The target is the core-binding domain of the tyrosine recombinase XerD from Rickettsia conorii. The site is a mostly helical surface with adjoining loops, where hydrophobic side chains lie among charged and polar ones. The binder is a nanobody of 126 residues.

Target sequence: MGFIAQFLEMLLAERALSKNSILSYKRDLFDFQNYLAKHKLSELNITTENIRDWIEYLASNDLQARSINRKISTIKSYYEFLI

Starting binder: EVQLVESGGGLVQPGGSLRLSCAASGFTFSSYRMYWVRQAPGKGLEWVATINTDGGTSYYVDSVKGRFTISRDNAKKSLYLQMNSLRAEDTAVYYCARFKSENVDDILYGDPGLYRGQGTLVTVSS

The predicted pose of the binder on its target:
């Protein structure tokens, strides 16, 4: 699970995000983690190719561009927390 | 040249304790969030713990919470992991690490990766 719980606690406590926003972040991060696990990848060793393949996977499953962009933004925010 | 050198690993019985150390050089140690990561036999790299730049905030993965304590000494450019109540599943090579870049875009879209040392082996066995 990495540090997802810690990131979500930070968002709630420090950025005062709504409960619905927190739930949306959580869903996006769990979807990403499930994708990584299915493909035997690690968030520790993520590469540009892995991100591109993940985006192609989402598009092939008919997610709208808006939804894909939201998921990318969530993943970026999570890695900003990790840095 | 960034260098991270881990030490303090060894063979210990279940329930035992070890203290790992990491000596850092070649960068401004106090400017970087630091990590302990580990790799169990036949497994990929796993997060263990992290500590912010001044040591004020630490996070742990659930499997080690309450048993492990990360700390840092910025004056000595050193990172530590106190490991108590060790279990067989803690057997792994432990690495001191930091992200190569401070920019998330480099991690996701550019030159991803961690600097890490050679590692120190912890074996928990009866």
């Amino acid at each position: 699970m990495g540090f997802i719980a810690q990131f979500l606690e930070m968002l709630l406590a420090e950025r005062a995000l709504s409960k619905n926003s927190i739930l949306s972040y959580k869903r996006d991060l769990f979807d990403f983690q499930n994708y990584l696990a299915k493909h035997k990848l690690s968030e520790l060793n993520i590469t540009t190719e892995n991100i591109r393949d993940w985006i192609e996977y989402l598009a092939s499953n008919d997610l709208q561009a808006r939804s894909i962009n939201r998921k990318i933004s969530t993943i970026k925010s999570y890695y900003e927390f990790l840095i | 040249e960034v260098q991270l050198v881990e030490s303090g690993g060894g063979l210990v019985q279940p329930g035992g304790s070890l203290r790992l150390s990491c000596a850092a050089s070649g960068f401004t140690f106090s400017s970087y969030r630091m990590y302990w990561v580990r790799q169990a036999p036949g497994k990929g790299l796993e997060w263990v713990a992290t500590i912010n730049t001044d040591g004020g905030t630490s996070y742990y993965v659930d499997s080690v919470k309450g048993r492990f304590t990360i700390s840092r000494d910025n004056a000595k450019k050193s990172l530590y992991l106190q490991m108590n109540s060790l279990r067989a599943e803690d057997t792994a090579v432990y690495y001191c690490a930091r992200f190569k870049s401070e920019n998330v875009d480099d991690i996701l879209y550019g030159d991803p990766g961690l600097y890490r040392g050679q590692g120190t082996l912890v074996t928990v066995s009866s």

Residues are numbered sequentially along each chain, not by an antibody scheme. At the outset, the binder's CDR1, CDR2 and framework meet target Phe3, Gln6, Glu43, Leu44 and Phe81 through Ile83, while CDR3 reaches target Thr48 and the stretch from Lys76 to Ile83. Each variant is built on the best design so far, the incumbent, and compared with it. All structures and binding effects are computed, not measured.

The first swap is Phe99Leu in CDR3, where the phenylalanine rests against target Leu82 and Ile83. It likely makes the binder looser than the incumbent. The variant cannot be placed reliably on the target, so the leucine's contacts are unknown, though a smaller side chain may fill this hydrophobic spot less well.

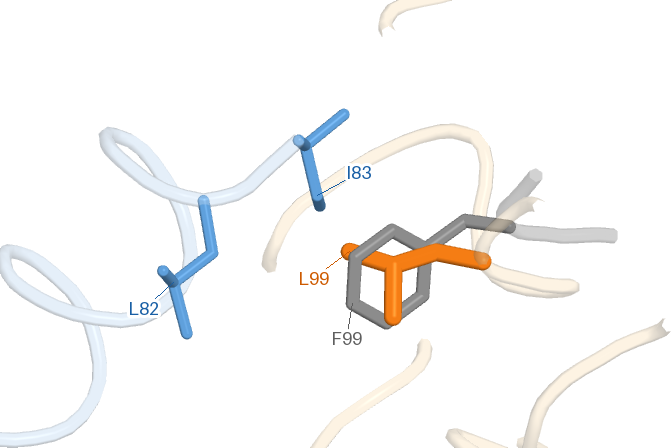
Phe99Leu is shown with the old side chain in gray, the new one in orange, and target Leu82 and Ile83 in blue. Each close-up shows one of several predicted models, with close polar atoms joined by dashes; a bond that most other predictions lack is treated as absent in the text.

Ser101Phe replaces a CDR3 serine that only grazes target Ile83. In this binder, the swap is predicted to boost binding, and the variant becomes the incumbent. The new ring lies against target Tyr79 and Ile83, plausibly burying nonpolar surface that serine cannot cover. Other contacts adjust too: binder Arg33 gains a hydrogen bond to the backbone of target Phe81, and binder Leu108 trades its packing on target Lys76 and Tyr79 for a backbone hydrogen bond to Arg52.

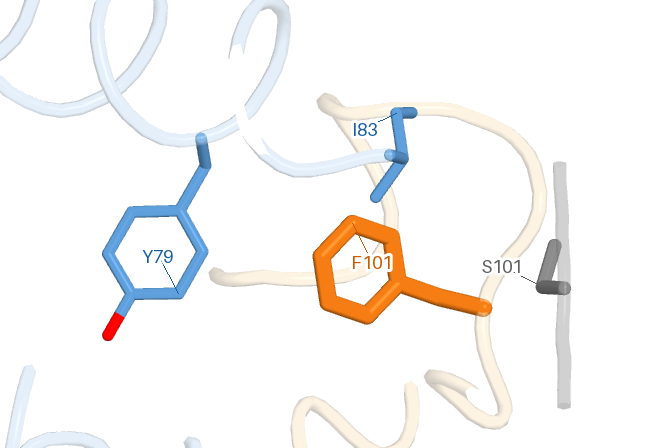
Ser101Phe is shown with target Tyr79 and Ile83.

Tyr59His alters a CDR2 tyrosine that touches target Phe3, Gln6 and Phe81. The binder carrying it is predicted to underperform the incumbent. Histidine keeps Phe3 and Gln6 but loses Phe81, which suggests that its smaller, more polar ring suits this aromatic patch less well.

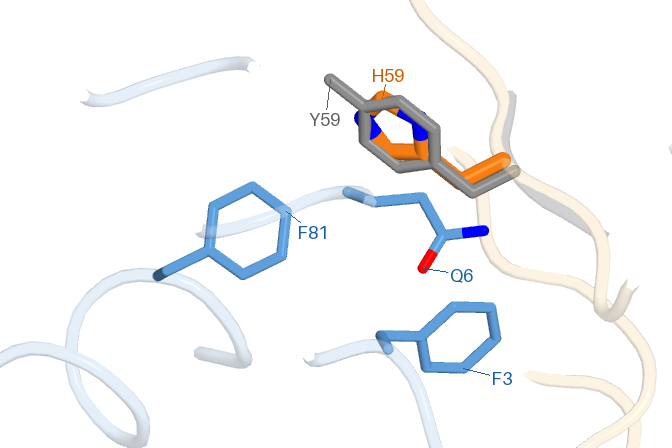
Tyr59His is shown with target Phe3, Gln6 and Phe81.

Tyr109Asn changes a CDR3 residue that, in the incumbent, merely brushes target Thr48 and Arg52. The expectation is that it weakens binding greatly. Asparagine brushes the same residues, and binder Tyr35 even gains contact with target Leu82, so the contacts do not explain the loss.

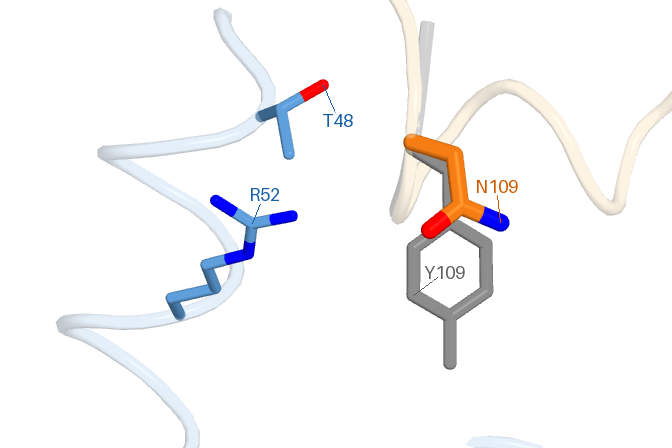
Tyr109Asn is shown with target Thr48 and Arg52.

Phe99Ser exchanges the CDR3 ring that meets target Leu82 and Ile83 for a small hydroxyl side chain. It likely gives a far looser binder than the incumbent. Again no dependable complex emerges. Since serine costs more than leucine does, hydrophobic bulk probably matters here.

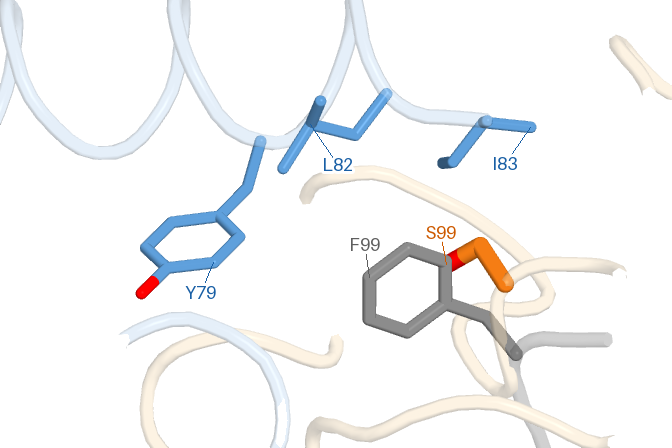
Phe99Ser is shown with target Tyr79, Leu82 and Ile83.

Pro112Arg replaces a CDR3 proline seated against target Ile46, Thr47 and Thr48. The swap sharply reduces predicted binding. The modelled arrangement is too uncertain to assign contacts, but a long, charged side chain may fit poorly where a compact ring sits, and the loop also loses proline's backbone restraint.

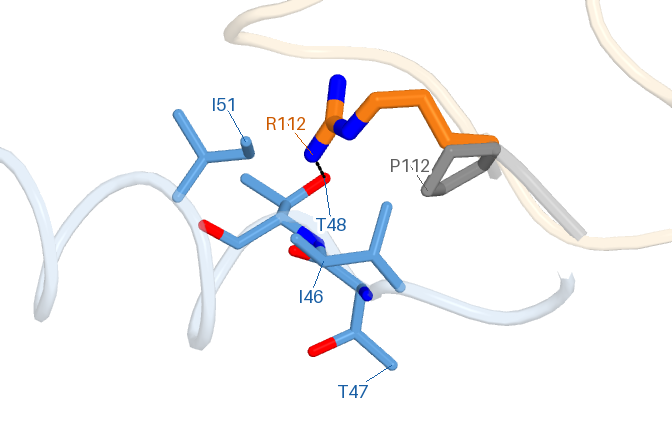
Pro112Arg is shown with target Ile46, Thr47, Thr48 and Ile51.

Arg33Tyr lies in CDR1, where the arginine hydrogen bonds to the backbone of target Phe81 and leans on Leu82. This variant is computed to bind far less well than the incumbent. Tyrosine touches target Phe81 and Ile83 and makes a backbone-to-backbone hydrogen bond with Ile83, but the bond to Phe81 is gone, and binder Trp47 lets go of target Glu43 and Leu44. Arginine is probably the better partner for a backbone carbonyl at the end of a helix.

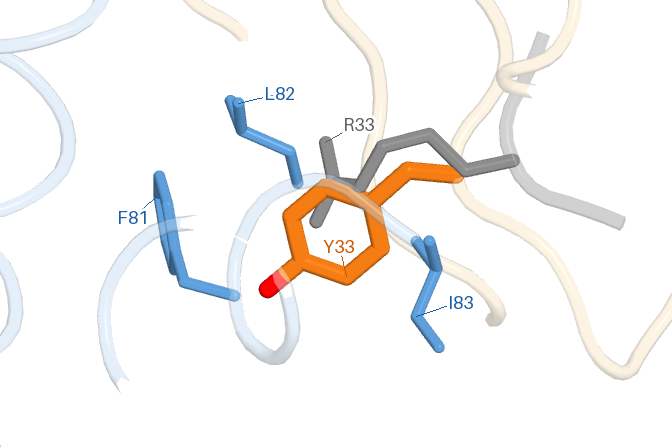
Arg33Tyr is shown with target Phe81, Leu82 and Ile83.

Asp106Leu changes a CDR3 aspartate in marginal contact with target Thr48. The prediction is that it weakens binding substantially. Leucine is just as peripheral, while binder Pro112 loses target Thr48 and binder Phe99 gains target Tyr79. These shifts offer no clear explanation; the aspartate may help shape the loop or suit a position exposed to water.

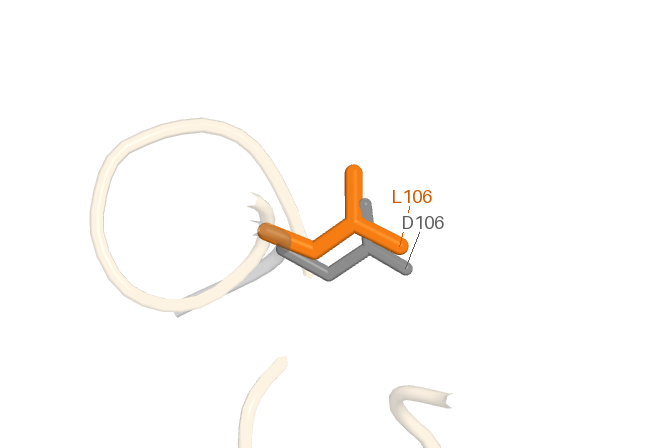
Asp106Leu is shown with no target residue close enough to be drawn.

Val104Ile adds a carbon to a CDR3 valine that rests on target Lys76 and Tyr79. It likely loosens binding relative to the incumbent. Isoleucine keeps those partners and adds target Glu80, and binder Leu108 regains target Lys76. The added contacts do not account for the result, although nonpolar bulk directed at a charged glutamate may earn little.

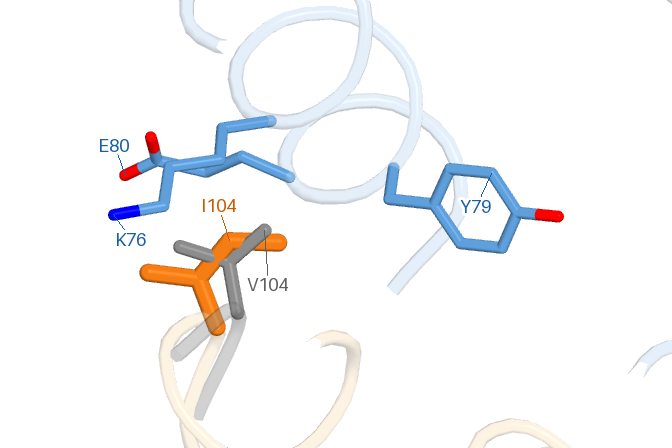
Val104Ile is shown with target Lys76, Tyr79 and Glu80.

Pro112Asn puts an amide in place of the proline that lies along target Ile46, Thr47 and Thr48. In this binder, it reduces modelled binding by a wide margin. Asparagine still touches Ile46 and Thr47 and forms a hydrogen bond to Thr48, but the backbone bond from binder Leu108 to target Arg52 disappears. The new bond apparently cannot make up for proline's shape and rigidity.

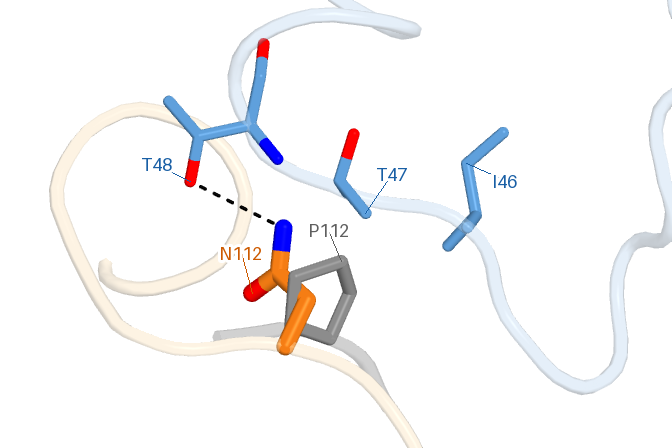
Pro112Asn is shown with target Ile46, Thr47 and Thr48.

Tyr59Ile sets a branched aliphatic side chain where the CDR2 tyrosine meets target Phe3, Gln6 and Phe81. The variant is expected to trail the incumbent in binding. Isoleucine touches the same residues, so the difference may lie in the quality of the packing. Taken with the histidine result, this suggests a preference for a large aromatic side chain.

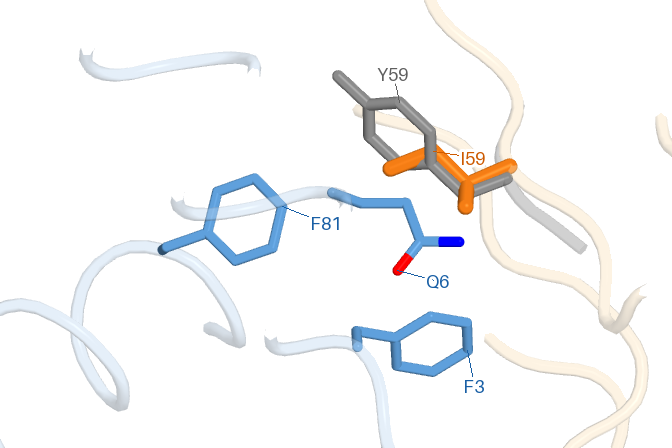
Tyr59Ile is shown with target Phe3, Gln6 and Phe81.

Ile107Leu alters a CDR3 isoleucine lodged against target Ile51 and Tyr79. The calculations suggest that it weakens binding. Leucine has the same size and keeps the same partners, which leaves shape as the likely cause: branching next to the backbone may fit this surface better.

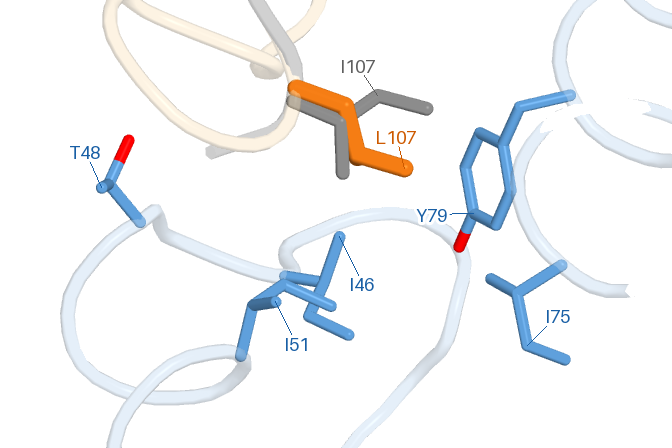
Ile107Leu is shown with target Ile46, Thr48, Ile51, Ile75 and Tyr79.

Ile107Val changes the same isoleucine, beside target Ile51 and Tyr79. It likely makes a looser binder than the incumbent. Valine holds Ile51 but no longer reaches Tyr79, and binder Pro112 slips off target Thr48. The position seems to need both the branching of isoleucine and its length.

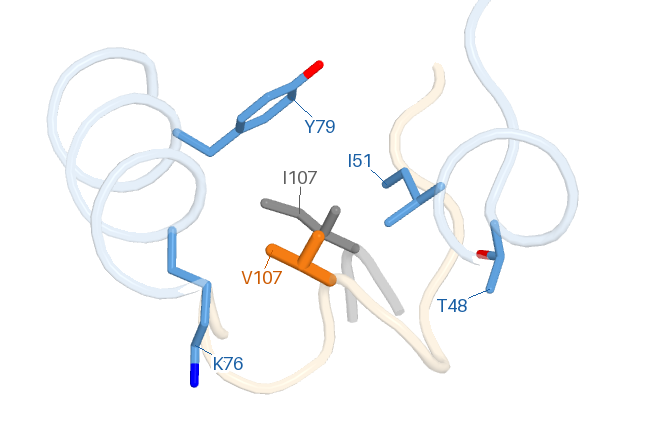
Ile107Val is shown with target Thr48, Ile51, Lys76 and Tyr79.

Asn103Met replaces a CDR3 asparagine that scarcely meets target Ile83. The swap is predicted to reduce binding severely. Methionine settles against target Glu80 and the whole binder shifts, so that CDR1 gains contact with target Phe81 and Ile83 while framework Leu45 and Trp47 lose their hold on the target's Glu43–Leu44 loop. The repositioning may contribute, as may a change in CDR3 conformation.

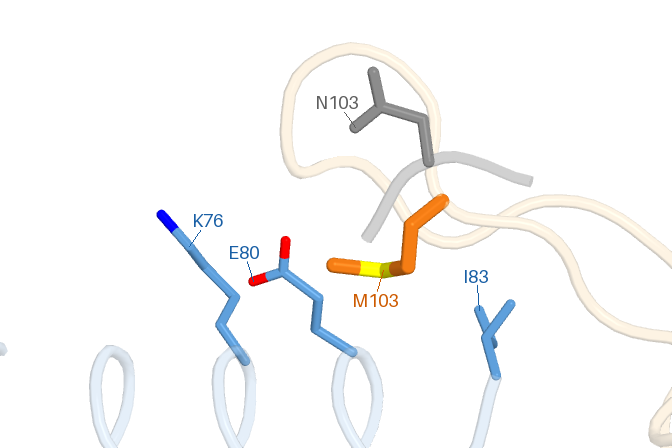
Asn103Met is shown with target Lys76, Glu80 and Ile83.

Pro112Ala places a methyl group where the proline ring meets target Ile46, Thr47 and Thr48. The binder carrying it falls far behind the incumbent in predicted binding. Alanine touches only Thr47. With charged, polar and small replacements all costly, the ring itself probably matters, both for packing and for holding the loop.

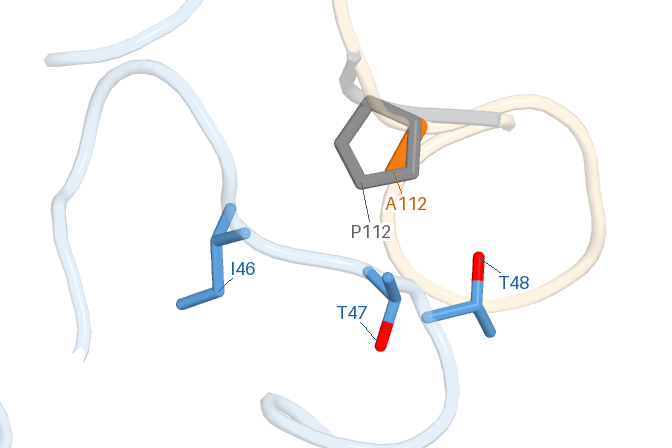
Pro112Ala is shown with target Ile46, Thr47 and Thr48.

Tyr109Gln exchanges the tyrosine that skims target Thr48 and Arg52 for an amide longer than asparagine. It is expected to weaken binding greatly. Glutamine makes the same glancing contacts, and binder Tyr35 and Phe99 gain packing on target Leu82 and Tyr79, respectively. The contacts again fail to explain the loss, and the ring may instead support the fold of CDR3.

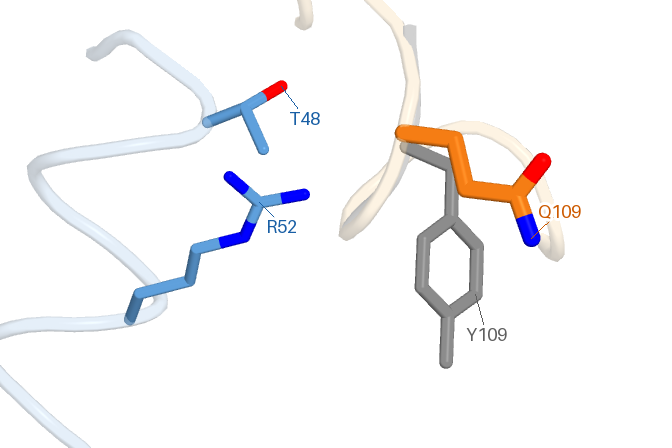
Tyr109Gln is shown with target Thr48 and Arg52.

Val104Trp introduces an indole ring where the CDR3 valine touches target Lys76 and Tyr79. It likely makes the binder far tighter, and this variant, which retains Phe101, becomes the incumbent. Tryptophan keeps Lys76 and Tyr79 and extends along the target helix to Ile72 and Ile75. Covering these hydrophobic residues, which isoleucine at this position does not do, is the probable source of the gain. Elsewhere, binder Tyr32 and Arg33 engage target Ile83, while binder Trp47 releases target Glu43 and Leu44. Much the same rearrangement accompanies Arg33Tyr and Asn103Met, so it is unlikely to decide the outcome by itself.

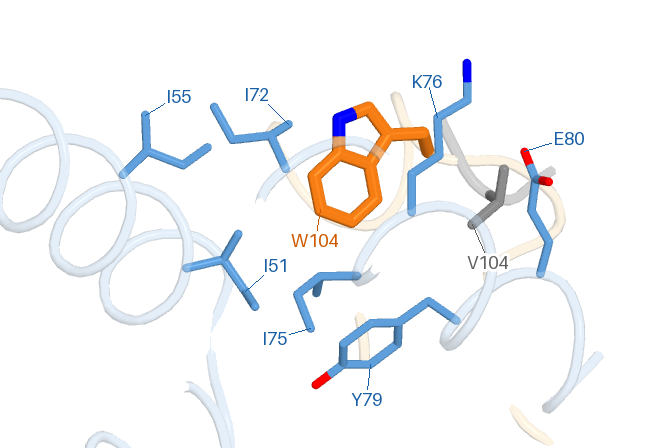
Val104Trp is shown with target Ile51, Ile55, Ile72, Ile75, Lys76, Tyr79 and Glu80.

Tyr109Asn is now made in the new incumbent, where the tyrosine packs against target Arg52. In this binder, it strongly reduces computed binding. Asparagine loses Arg52 and only grazes target Thr48. The recent CDR1 contacts with target Ile83 recede, and binder Trp47 returns to target Glu43 and Leu44. Lost packing may contribute, but the swap is also costly where that packing is marginal, which points again to a structural role for the ring.

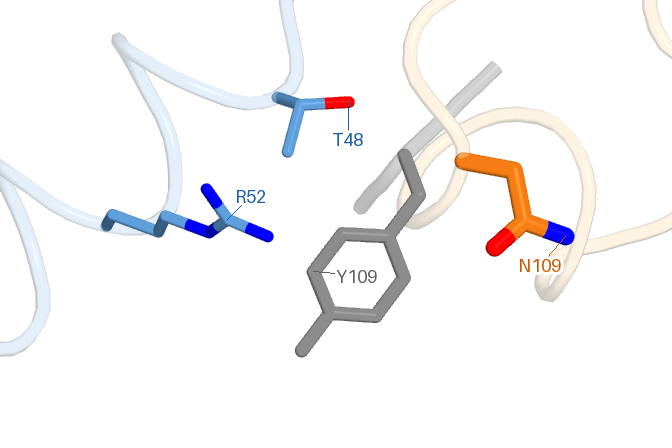
Tyr109Asn in the Trp104 binder is shown with target Thr48 and Arg52.

The best design overall is Ser101Phe/Val104Trp. It is predicted to bind far better than the starting binder, and its interface is modelled with confidence.

Final binder: EVQLVESGGGLVQPGGSLRLSCAASGFTFSSYRMYWVRQAPGKGLEWVATINTDGGTSYYVDSVKGRFTISRDNAKKSLYLQMNSLRAEDTAVYYCARFKFENWDDILYGDPGLYRGQGTLVTVSS

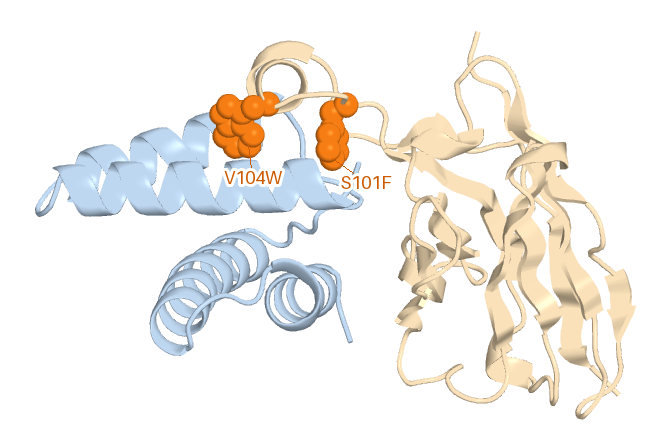
The final complex is shown with the target in pale blue, the binder in pale orange, and the Ser101Phe/Val104Trp side chains as orange spheres.

For this target, the predictions favor a CDR3 that lays large hydrophobic side chains around target Tyr79. Binder position 104 does best with tryptophan, which reaches target Ile72 and Ile75, and position 101 with phenylalanine, against target Tyr79 and Ile83. Position 99 prefers phenylalanine beside target Leu82, and position 107 prefers isoleucine against target Ile51 and Tyr79. Around this core, the models favor binder Pro112 on the target's Ile46–Thr48 segment, Tyr109 beside target Arg52, Arg33 bonded to the backbone of target Phe81, and Tyr59 near target Gln6.

The predictions argue against shrinking the binder's aromatic residues at 59, 99 and 109, replacing Pro112 or Arg33, and assuming that exchanges among valine, leucine and isoleucine are harmless. They also favor keeping the polar Asn103 and Asp106 over the hydrophobic replacements tried, although both make little contact. Added hydrophobic bulk appears to pay where it lands on the target's own hydrophobic surface.